# A minibinder against a Y3-like domain protein from Coniochaeta

The starting design was a helical, 90-residue minibinder modelled against the glycan binding protein Y3-like domain-containing protein of Coniochaeta sp. 2T2.1. It lay along the target's leucine-rich N-terminal segment and reached across to a second helix and the loop preceding it. All structures and outcomes described here were computed, and none was measured.

Target sequence: MKLLTNPLALLSLLAAASSSVVEACYGSGIDWTSLTGGDVDGAIRHFCSNYATKTYSPRETVYHCYPFPENNSGDRLEISVHNNDSGGARGVIENECLWNLRHIKDSCTKGGDGPFGYFQYNFDPNSGRC

Starting design: QPKFSNMEEAVEYSIELLEKSKDPLAKLLIEQLKKALKEYLNAKSLDEFERTMKTLYKLFDILMKVSKAENKDEKIEIMQTGFAEIEKIQ

This is the structural model for those sequences.
Amino acid sequence: MKLLTNPLALLSLLAAASSSVVEACYGSGIDWTSLTGGDVDGAIRHFCSNYATKTYSPRETVYHCYPFPENNSGDRLEISVHNNDSGGARGVIENECLWNLRHIKDSCTKGGDGPFGYFQYNFDPNSGRC
Amino acid sequence: QPKFSNMEEAVEYSIELLEKSKDPLAKLLIEQLKKALKEYLNAKSLDEFERTMKTLYKLFDILMKVSKAENKDEKIEIMQTGFAEIEKIQ
């Protein structure tokens, strides 16, 4: 019986599989708690919905800088997603983007980065304008 | 040879193959894959997201082992062991 003709294709997903893991918290920059009057999760939702959820070419990075807070933009939020696969196109699913960035925010007081599968997520609050 | 750029494509391909099978065990796997994918796409917490991710990877592991199994008794054992492990994930 041929339930699967080529199970090795599924192995490519399993080989890249890891739990959502924050790899490093940034030691510099500003704290999330110093960002008053804005919606940090709103920036996450906007980034994942409008920029990040697509297929990435090998080594492609999607980056956006959010002036922050939205109505008095003295600071900024920098968000990026990078495809670490040098040989393959990889797709980001919106819910992957949402929960990886939320995990970084909740785990790292000054932002940080972490891998998920072939992707590297970065989330960094900084003083100063985009 | 199929290439998958993301989890949704991998699940959809697996379901498509299972739908062609006459094995009654395929129906159970289809149901579990659909449920887990829906939860993965719509998870409301990090814990739910990670549990559904683990469930999907375990389902793929079951599929790979069943596809390599040499007889019916081995397939049944793989399925029983695998679903017991999935129950523990929750």

On binder helix 3, Tyr57, Phe60 and Met64 rested against the target's N-terminal helix. Binder Tyr40, Leu46 and Phe49 together covered target Glu96, Trp99, His103 and Phe116, while the binder's N-terminal loop ran beside target Arg90 and Gly91.

## The target's Glu96 patch and Arg90 loop

Changing binder phenylalanine 49 to aspartate and leucine 63 to asparagine greatly reduced predicted target engagement relative to the start. Within helix 3, Phe49 had packed against target Glu96, Trp99 and Phe116, whereas Leu63 had only grazed target Leu4. The variant could not be placed reliably. Replacing a ring with a carboxylate beside Glu96 was a plausible cause, although the changes were not separated. Neither was kept.

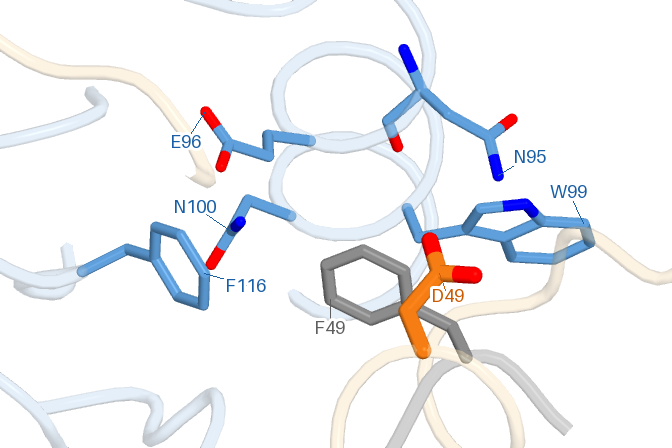
Phenylalanine 49 to aspartate, overlaid on the earlier pose near target Glu96, Trp99 and Phe116, with the old side chain gray, the new one orange and target residues blue. Throughout, dashed lines are the polar contacts of just the one model drawn; a bond that most other predictions lack is treated as absent in the text.

With phenylalanine 4 changed to glutamate and methionine 7 to arginine, predicted affinity fell sharply. The binder's loop residue Phe4 had contacted target Leu10 and made a backbone hydrogen bond to Arg90, while Met7 in helix 1 had brushed target Ile93 and Glu96. No dependable binding mode emerged, perhaps because charged groups were costly to bury here. The starting design remained the running best.

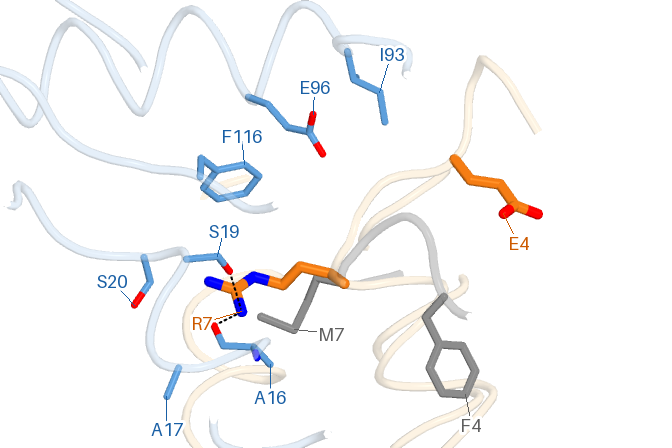
Methionine 7 to arginine and phenylalanine 4 to glutamate, with target Ala16, Ala17, Ile93 and Glu96.

There was reason to expect stronger binding from changing glutamate 8 to lysine. Either side chain at this helix 1 position only skimmed target Ile93, so local contacts did not explain the gain. The pose shifted, however: binder Phe4 moved from target Leu10 to Leu13, and binder Lys3 took over its backbone hydrogen bond to target Arg90. This variant became the running best.

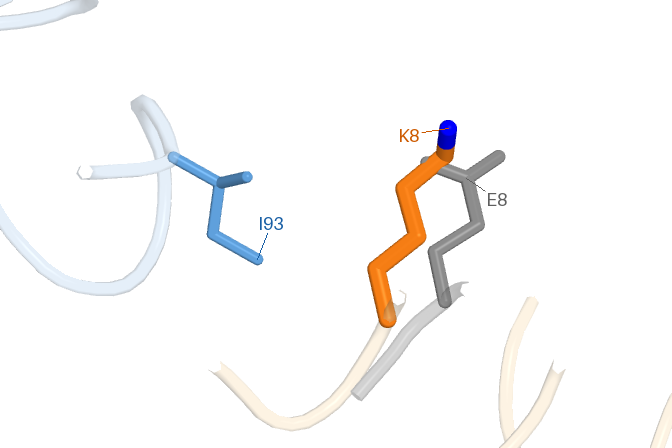
Glutamate 8 to lysine, with target Ile93.

Changing lysine 3 to glutamate brought a decline in predicted affinity from the running best. In place of the backbone hydrogen bond, the new loop residue formed a salt bridge with target Arg90 and a hydrogen bond to Tyr118. It also approached target Asp85, where repulsion may have outweighed those gains, and binder Tyr57 lost contact with target Ser18. Lys3 was retained.

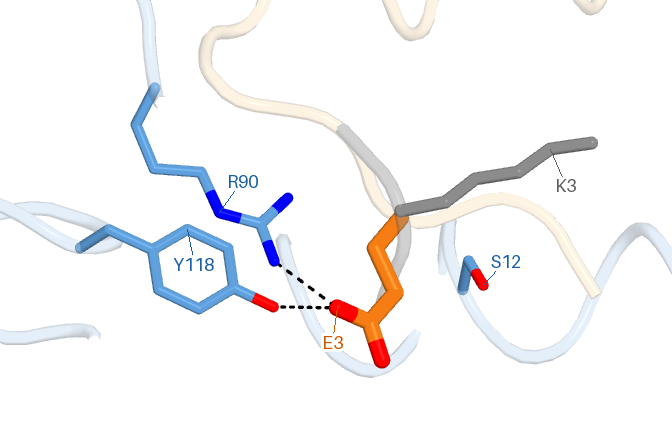
Lysine 3 to glutamate, with target Ser12, Arg90 and Tyr118.

## The target's N-terminal tail and helix

The variant changing methionine 64 to tyrosine and valine 66 to isoleucine looked like a large step backward in modelled binding. On helix 3, Tyr64 contacted target Pro7 and Leu11 instead of Leu10 and Leu14, and Ile66 gave up valine's packing against target Leu3. Binder Ser21 and Leu29 also lost Leu3, and Lys3 lost its bond to target Arg90. A looser hold on the tail may have contributed. The pair was not carried forward.

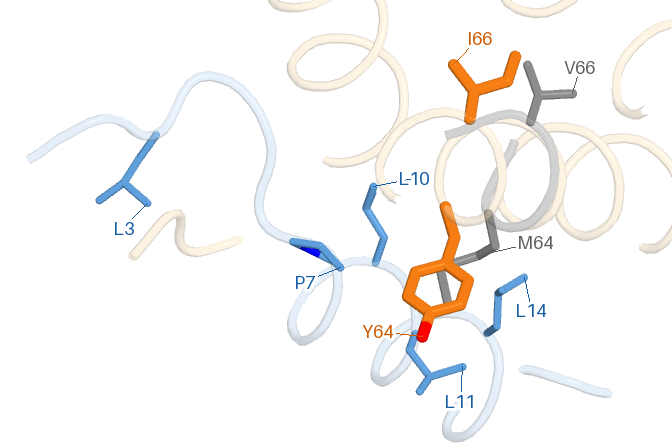
Methionine 64 to tyrosine and valine 66 to isoleucine, with target Leu3, Pro7, Leu10, Leu11 and Leu14.

Changing lysine 75 to phenylalanine left predicted engagement far below the running best. The lysine, in helix 4, had hydrogen-bonded to the backbone of target Met1, whereas the ring lay against Met1 and Leu3. Binder Lys3 and Ser5 also lost their hydrogen bonds to target Arg90 and Gly91. Nonpolar contact apparently could not replace these polar interactions, and the change was dropped.

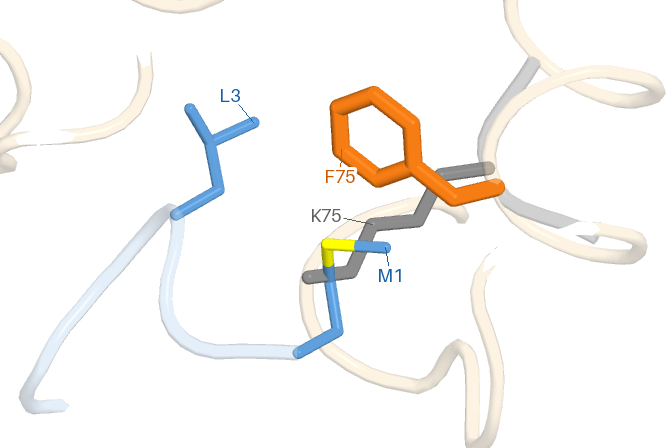
Lysine 75 to phenylalanine near target Met1 and Leu3, with the earlier binder overlaid on the new pose.

With methionine 53 changed to lysine and methionine 64 to tyrosine, predicted affinity rose. Lys53 in helix 3 preserved methionine's contact with target Phe116, as lysine's long aliphatic stem allows. This time Tyr64 kept target Leu10 and Leu14 while adding Pro7 and Leu11. Broader coverage of that nonpolar surface may have helped, but Tyr64 had fared poorly alongside Ile66 and neither change was tested alone. Both entered the running best, joining Lys8.

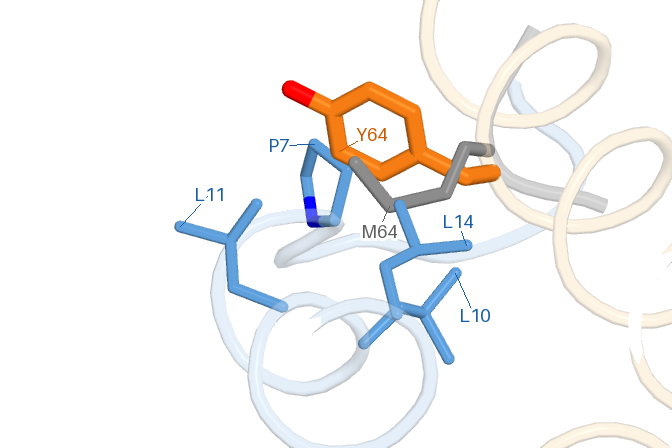
Methionine 64 to tyrosine, with target Pro7, Leu10, Leu11 and Leu14.

Changing leucine 18 to isoleucine was expected to weaken binding. Leu18 in helix 1 had rested against target Leu3, but isoleucine made no persistent contact, and binder Ser21, Asp23 and Leu29 lost Leu3 as well. Branching closer to the backbone probably altered the site that held this target leucine. Leu18 stayed.

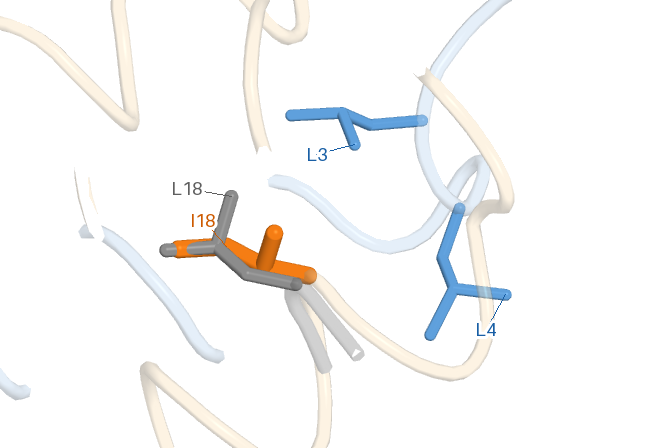
Leucine 18 to isoleucine, with target Leu3 and Leu4.

For glutamate 70 to aspartate, predicted affinity showed no clear departure from the running best. The glutamate, in a binder loop, had lacked a stable partner, while aspartate formed a salt bridge with target Lys2. That pairing may have been worth little in water, or been offset as binder Leu63 lost contact with target Leu3. The change was not adopted.

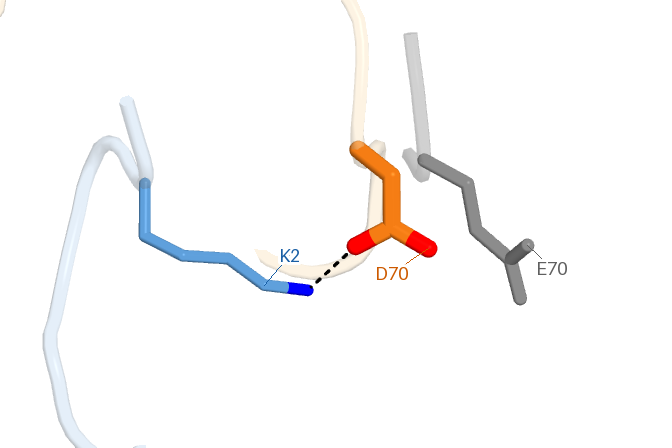
Glutamate 70 to aspartate, with target Lys2.

## The binder's aromatic residues and N-terminal loop

The tyrosine 40 to histidine variant looked like a major setback for predicted binding. Tyr40 in helix 2 had both packed against and hydrogen-bonded to target Glu96, and made a backbone hydrogen bond to Asn95. With histidine, the binder's placement became uncertain, suggesting that the smaller ring could not match tyrosine's reach and surface. Tyr40 was kept.

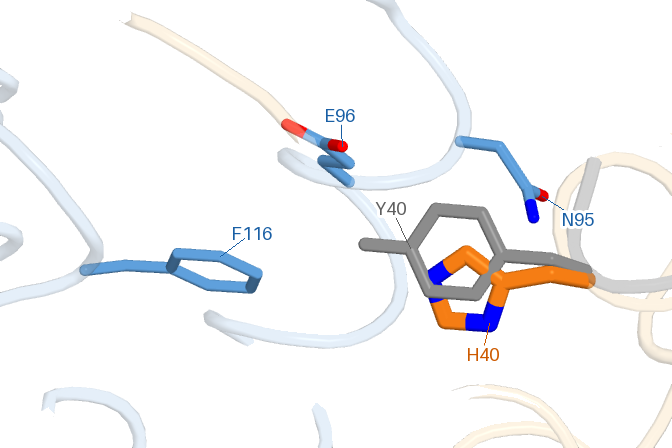
Tyrosine 40 to histidine, with target Asn95, Glu96 and Phe116.

Changing glutamine 1 to histidine and phenylalanine 60 to methionine greatly reduced computed engagement. His1 lost the hydrogen bond that the binder's first residue had made to the backbone of target Leu8. Met60 in helix 3 still contacted target Leu13, though with a more flexible side chain, and binder Leu29 lost target Leu3. Either change could have been responsible, and both were discarded.

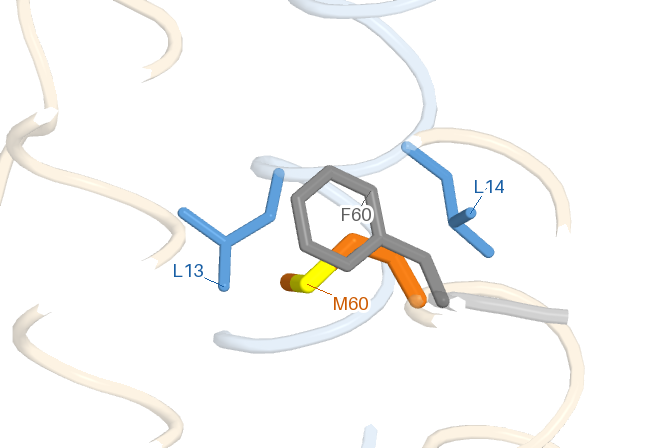
Phenylalanine 60 to methionine, with target Leu13 and Leu14.

With phenylalanine 49 changed to leucine, predicted affinity fell steeply. The ring had lain against target Glu96 and Trp99, and without it no reliable complex was obtained. Because leucine is also nonpolar, this single change suggested that the site required the size or flat face of an aromatic ring, consistent with the earlier aspartate variant. The running best was unchanged.

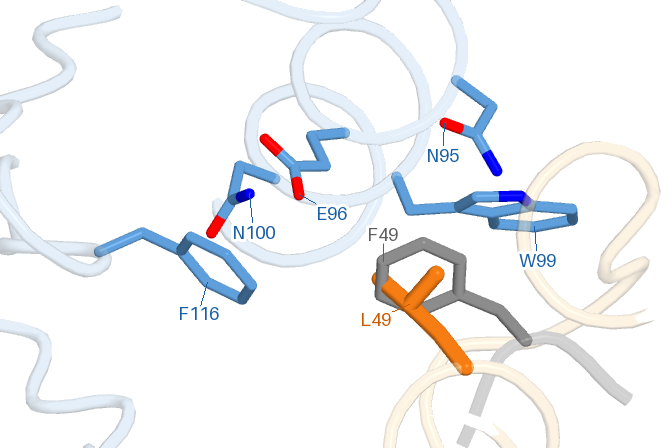
Phenylalanine 49 to leucine, with target Glu96, Trp99 and Phe116.

There was reason to expect much weaker binding from changing lysine 3 to arginine and tyrosine 13 to arginine. Binder Lys3 had made a backbone hydrogen bond to target Arg90 and leaned on Tyr118. Arg3 instead formed a salt bridge with target Asp85 but lay against the like-charged Arg90. In helix 1, Arg13 lost tyrosine's marginal contact with target Ala9. Repulsion may have contributed, though the changes were not isolated. Neither was retained.

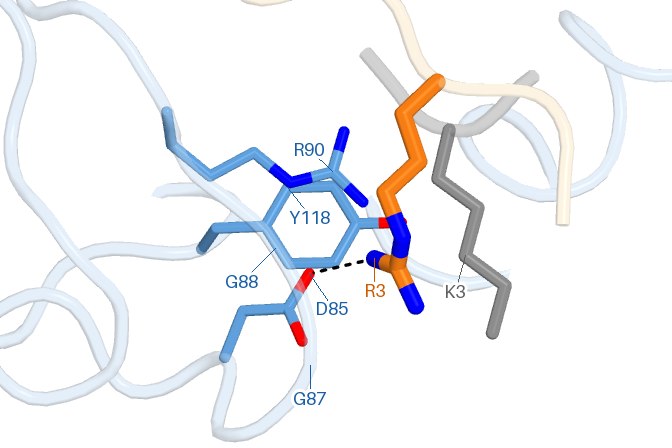
Lysine 3 to arginine, with target Asp85, Arg90 and Tyr118.

## Around target Trp99 and Leu3

Changing serine 45 to aspartate and leucine 63 to isoleucine produced a decline in predicted affinity. Binder loop position 45 only grazed target Trp99 before and after. Ile63 kept target Leu3 and Leu10 and added Leu4, which binder Leu18 also reached. These contacts did not account for the decline, and the pair was set aside.

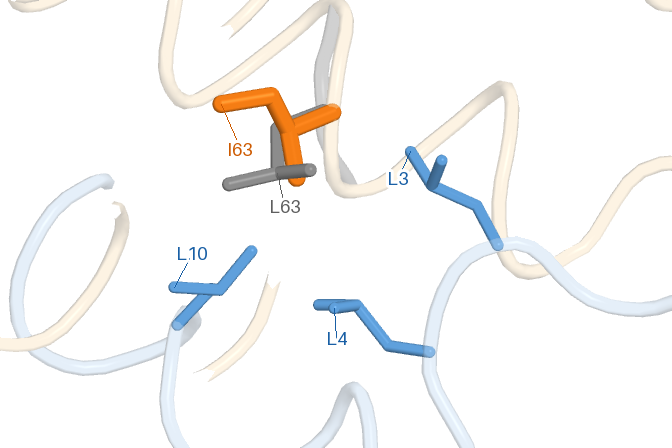
Leucine 63 to isoleucine, with target Leu3, Leu4 and Leu10.

The lysine 75 to glutamate variant looked like an improvement in predicted binding. The hydrogen bond from this helix 4 position moved from the backbone of target Met1 to that of Leu3. Binder Leu25 gained contact with target Leu3 and Leu18 shifted from Leu3 to Leu4, although binder Leu17 lost Leu4. A carboxylate can accept a hydrogen bond from a backbone amide, which phenylalanine could not, and this may have seated the tail better. Glu75 joined the running best.

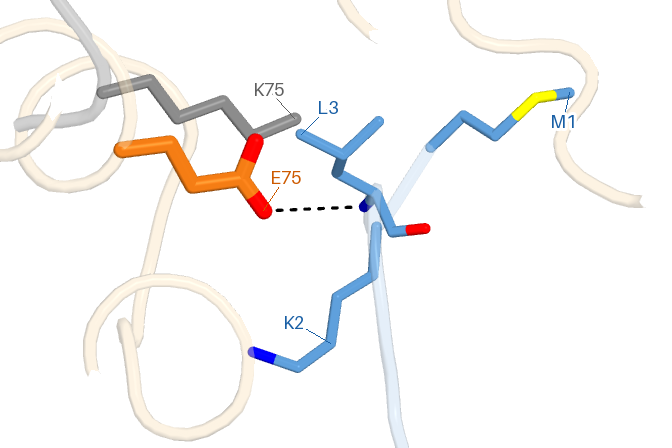
Lysine 75 to glutamate, with target Met1, Lys2 and Leu3.

Changing leucine 46 to glutamine left predicted engagement comparable to the running best. Gln46 in helix 3 preserved the packing against target Trp99 and His103 and added a hydrogen bond to the Trp99 backbone. Binder Ala43 lost its own backbone hydrogen bond to Trp99, so the effects may have cancelled. Leu46 was retained.

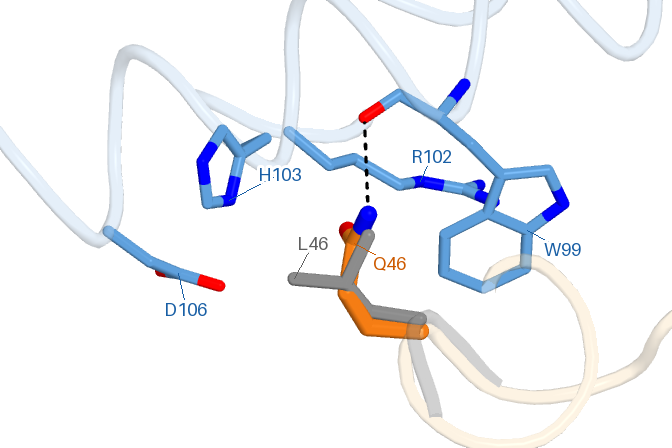
Leucine 46 to glutamine, with target Trp99 and His103.

## The whole interface

The best design overall carried glutamate 8 to lysine, methionine 53 to lysine, methionine 64 to tyrosine and lysine 75 to glutamate. It was predicted to bind far better than the start, and its interface was modelled with confidence.

Final design: QPKFSNMKEAVEYSIELLEKSKDPLAKLLIEQLKKALKEYLNAKSLDEFERTKKTLYKLFDILYKVSKAENKDEEIEIMQTGFAEIEKIQ

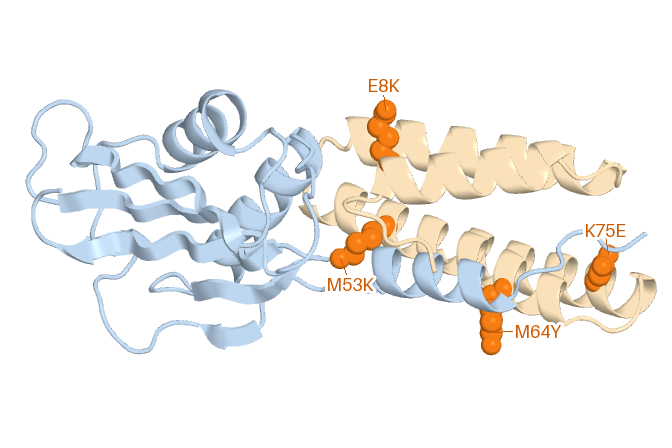
The final complex, with the target pale blue, the binder pale orange and the side chains that differ from the start as orange spheres.

The predictions favored a binder that held both target helices and the N-terminal tail. At target Glu96 and Trp99, they called for large aromatic side chains, binder Tyr40 and Phe49, where even histidine and leucine, respectively, were very costly. Nearby position 46 accepted leucine or glutamine. Binder Phe4, Tyr57, Phe60 and Tyr64 covered the target's nonpolar N-terminal helix, although none was tested alone and Tyr64 was favored only together with Lys53.

At the tail, the predictions favored nonpolar packing from binder Leu18, Leu63 and Val66, with glutamate at 75 to bond to the target backbone. Isoleucine was best avoided at 18, and possibly at 63 and 66, where it appeared only in paired changes. Lysine was preferred at binder position 8, for reasons the contacts left unclear, and at position 3, where glutamate and arginine each met a like charge on the target. A new salt bridge or extra nonpolar contact was not in itself enough to improve predicted binding.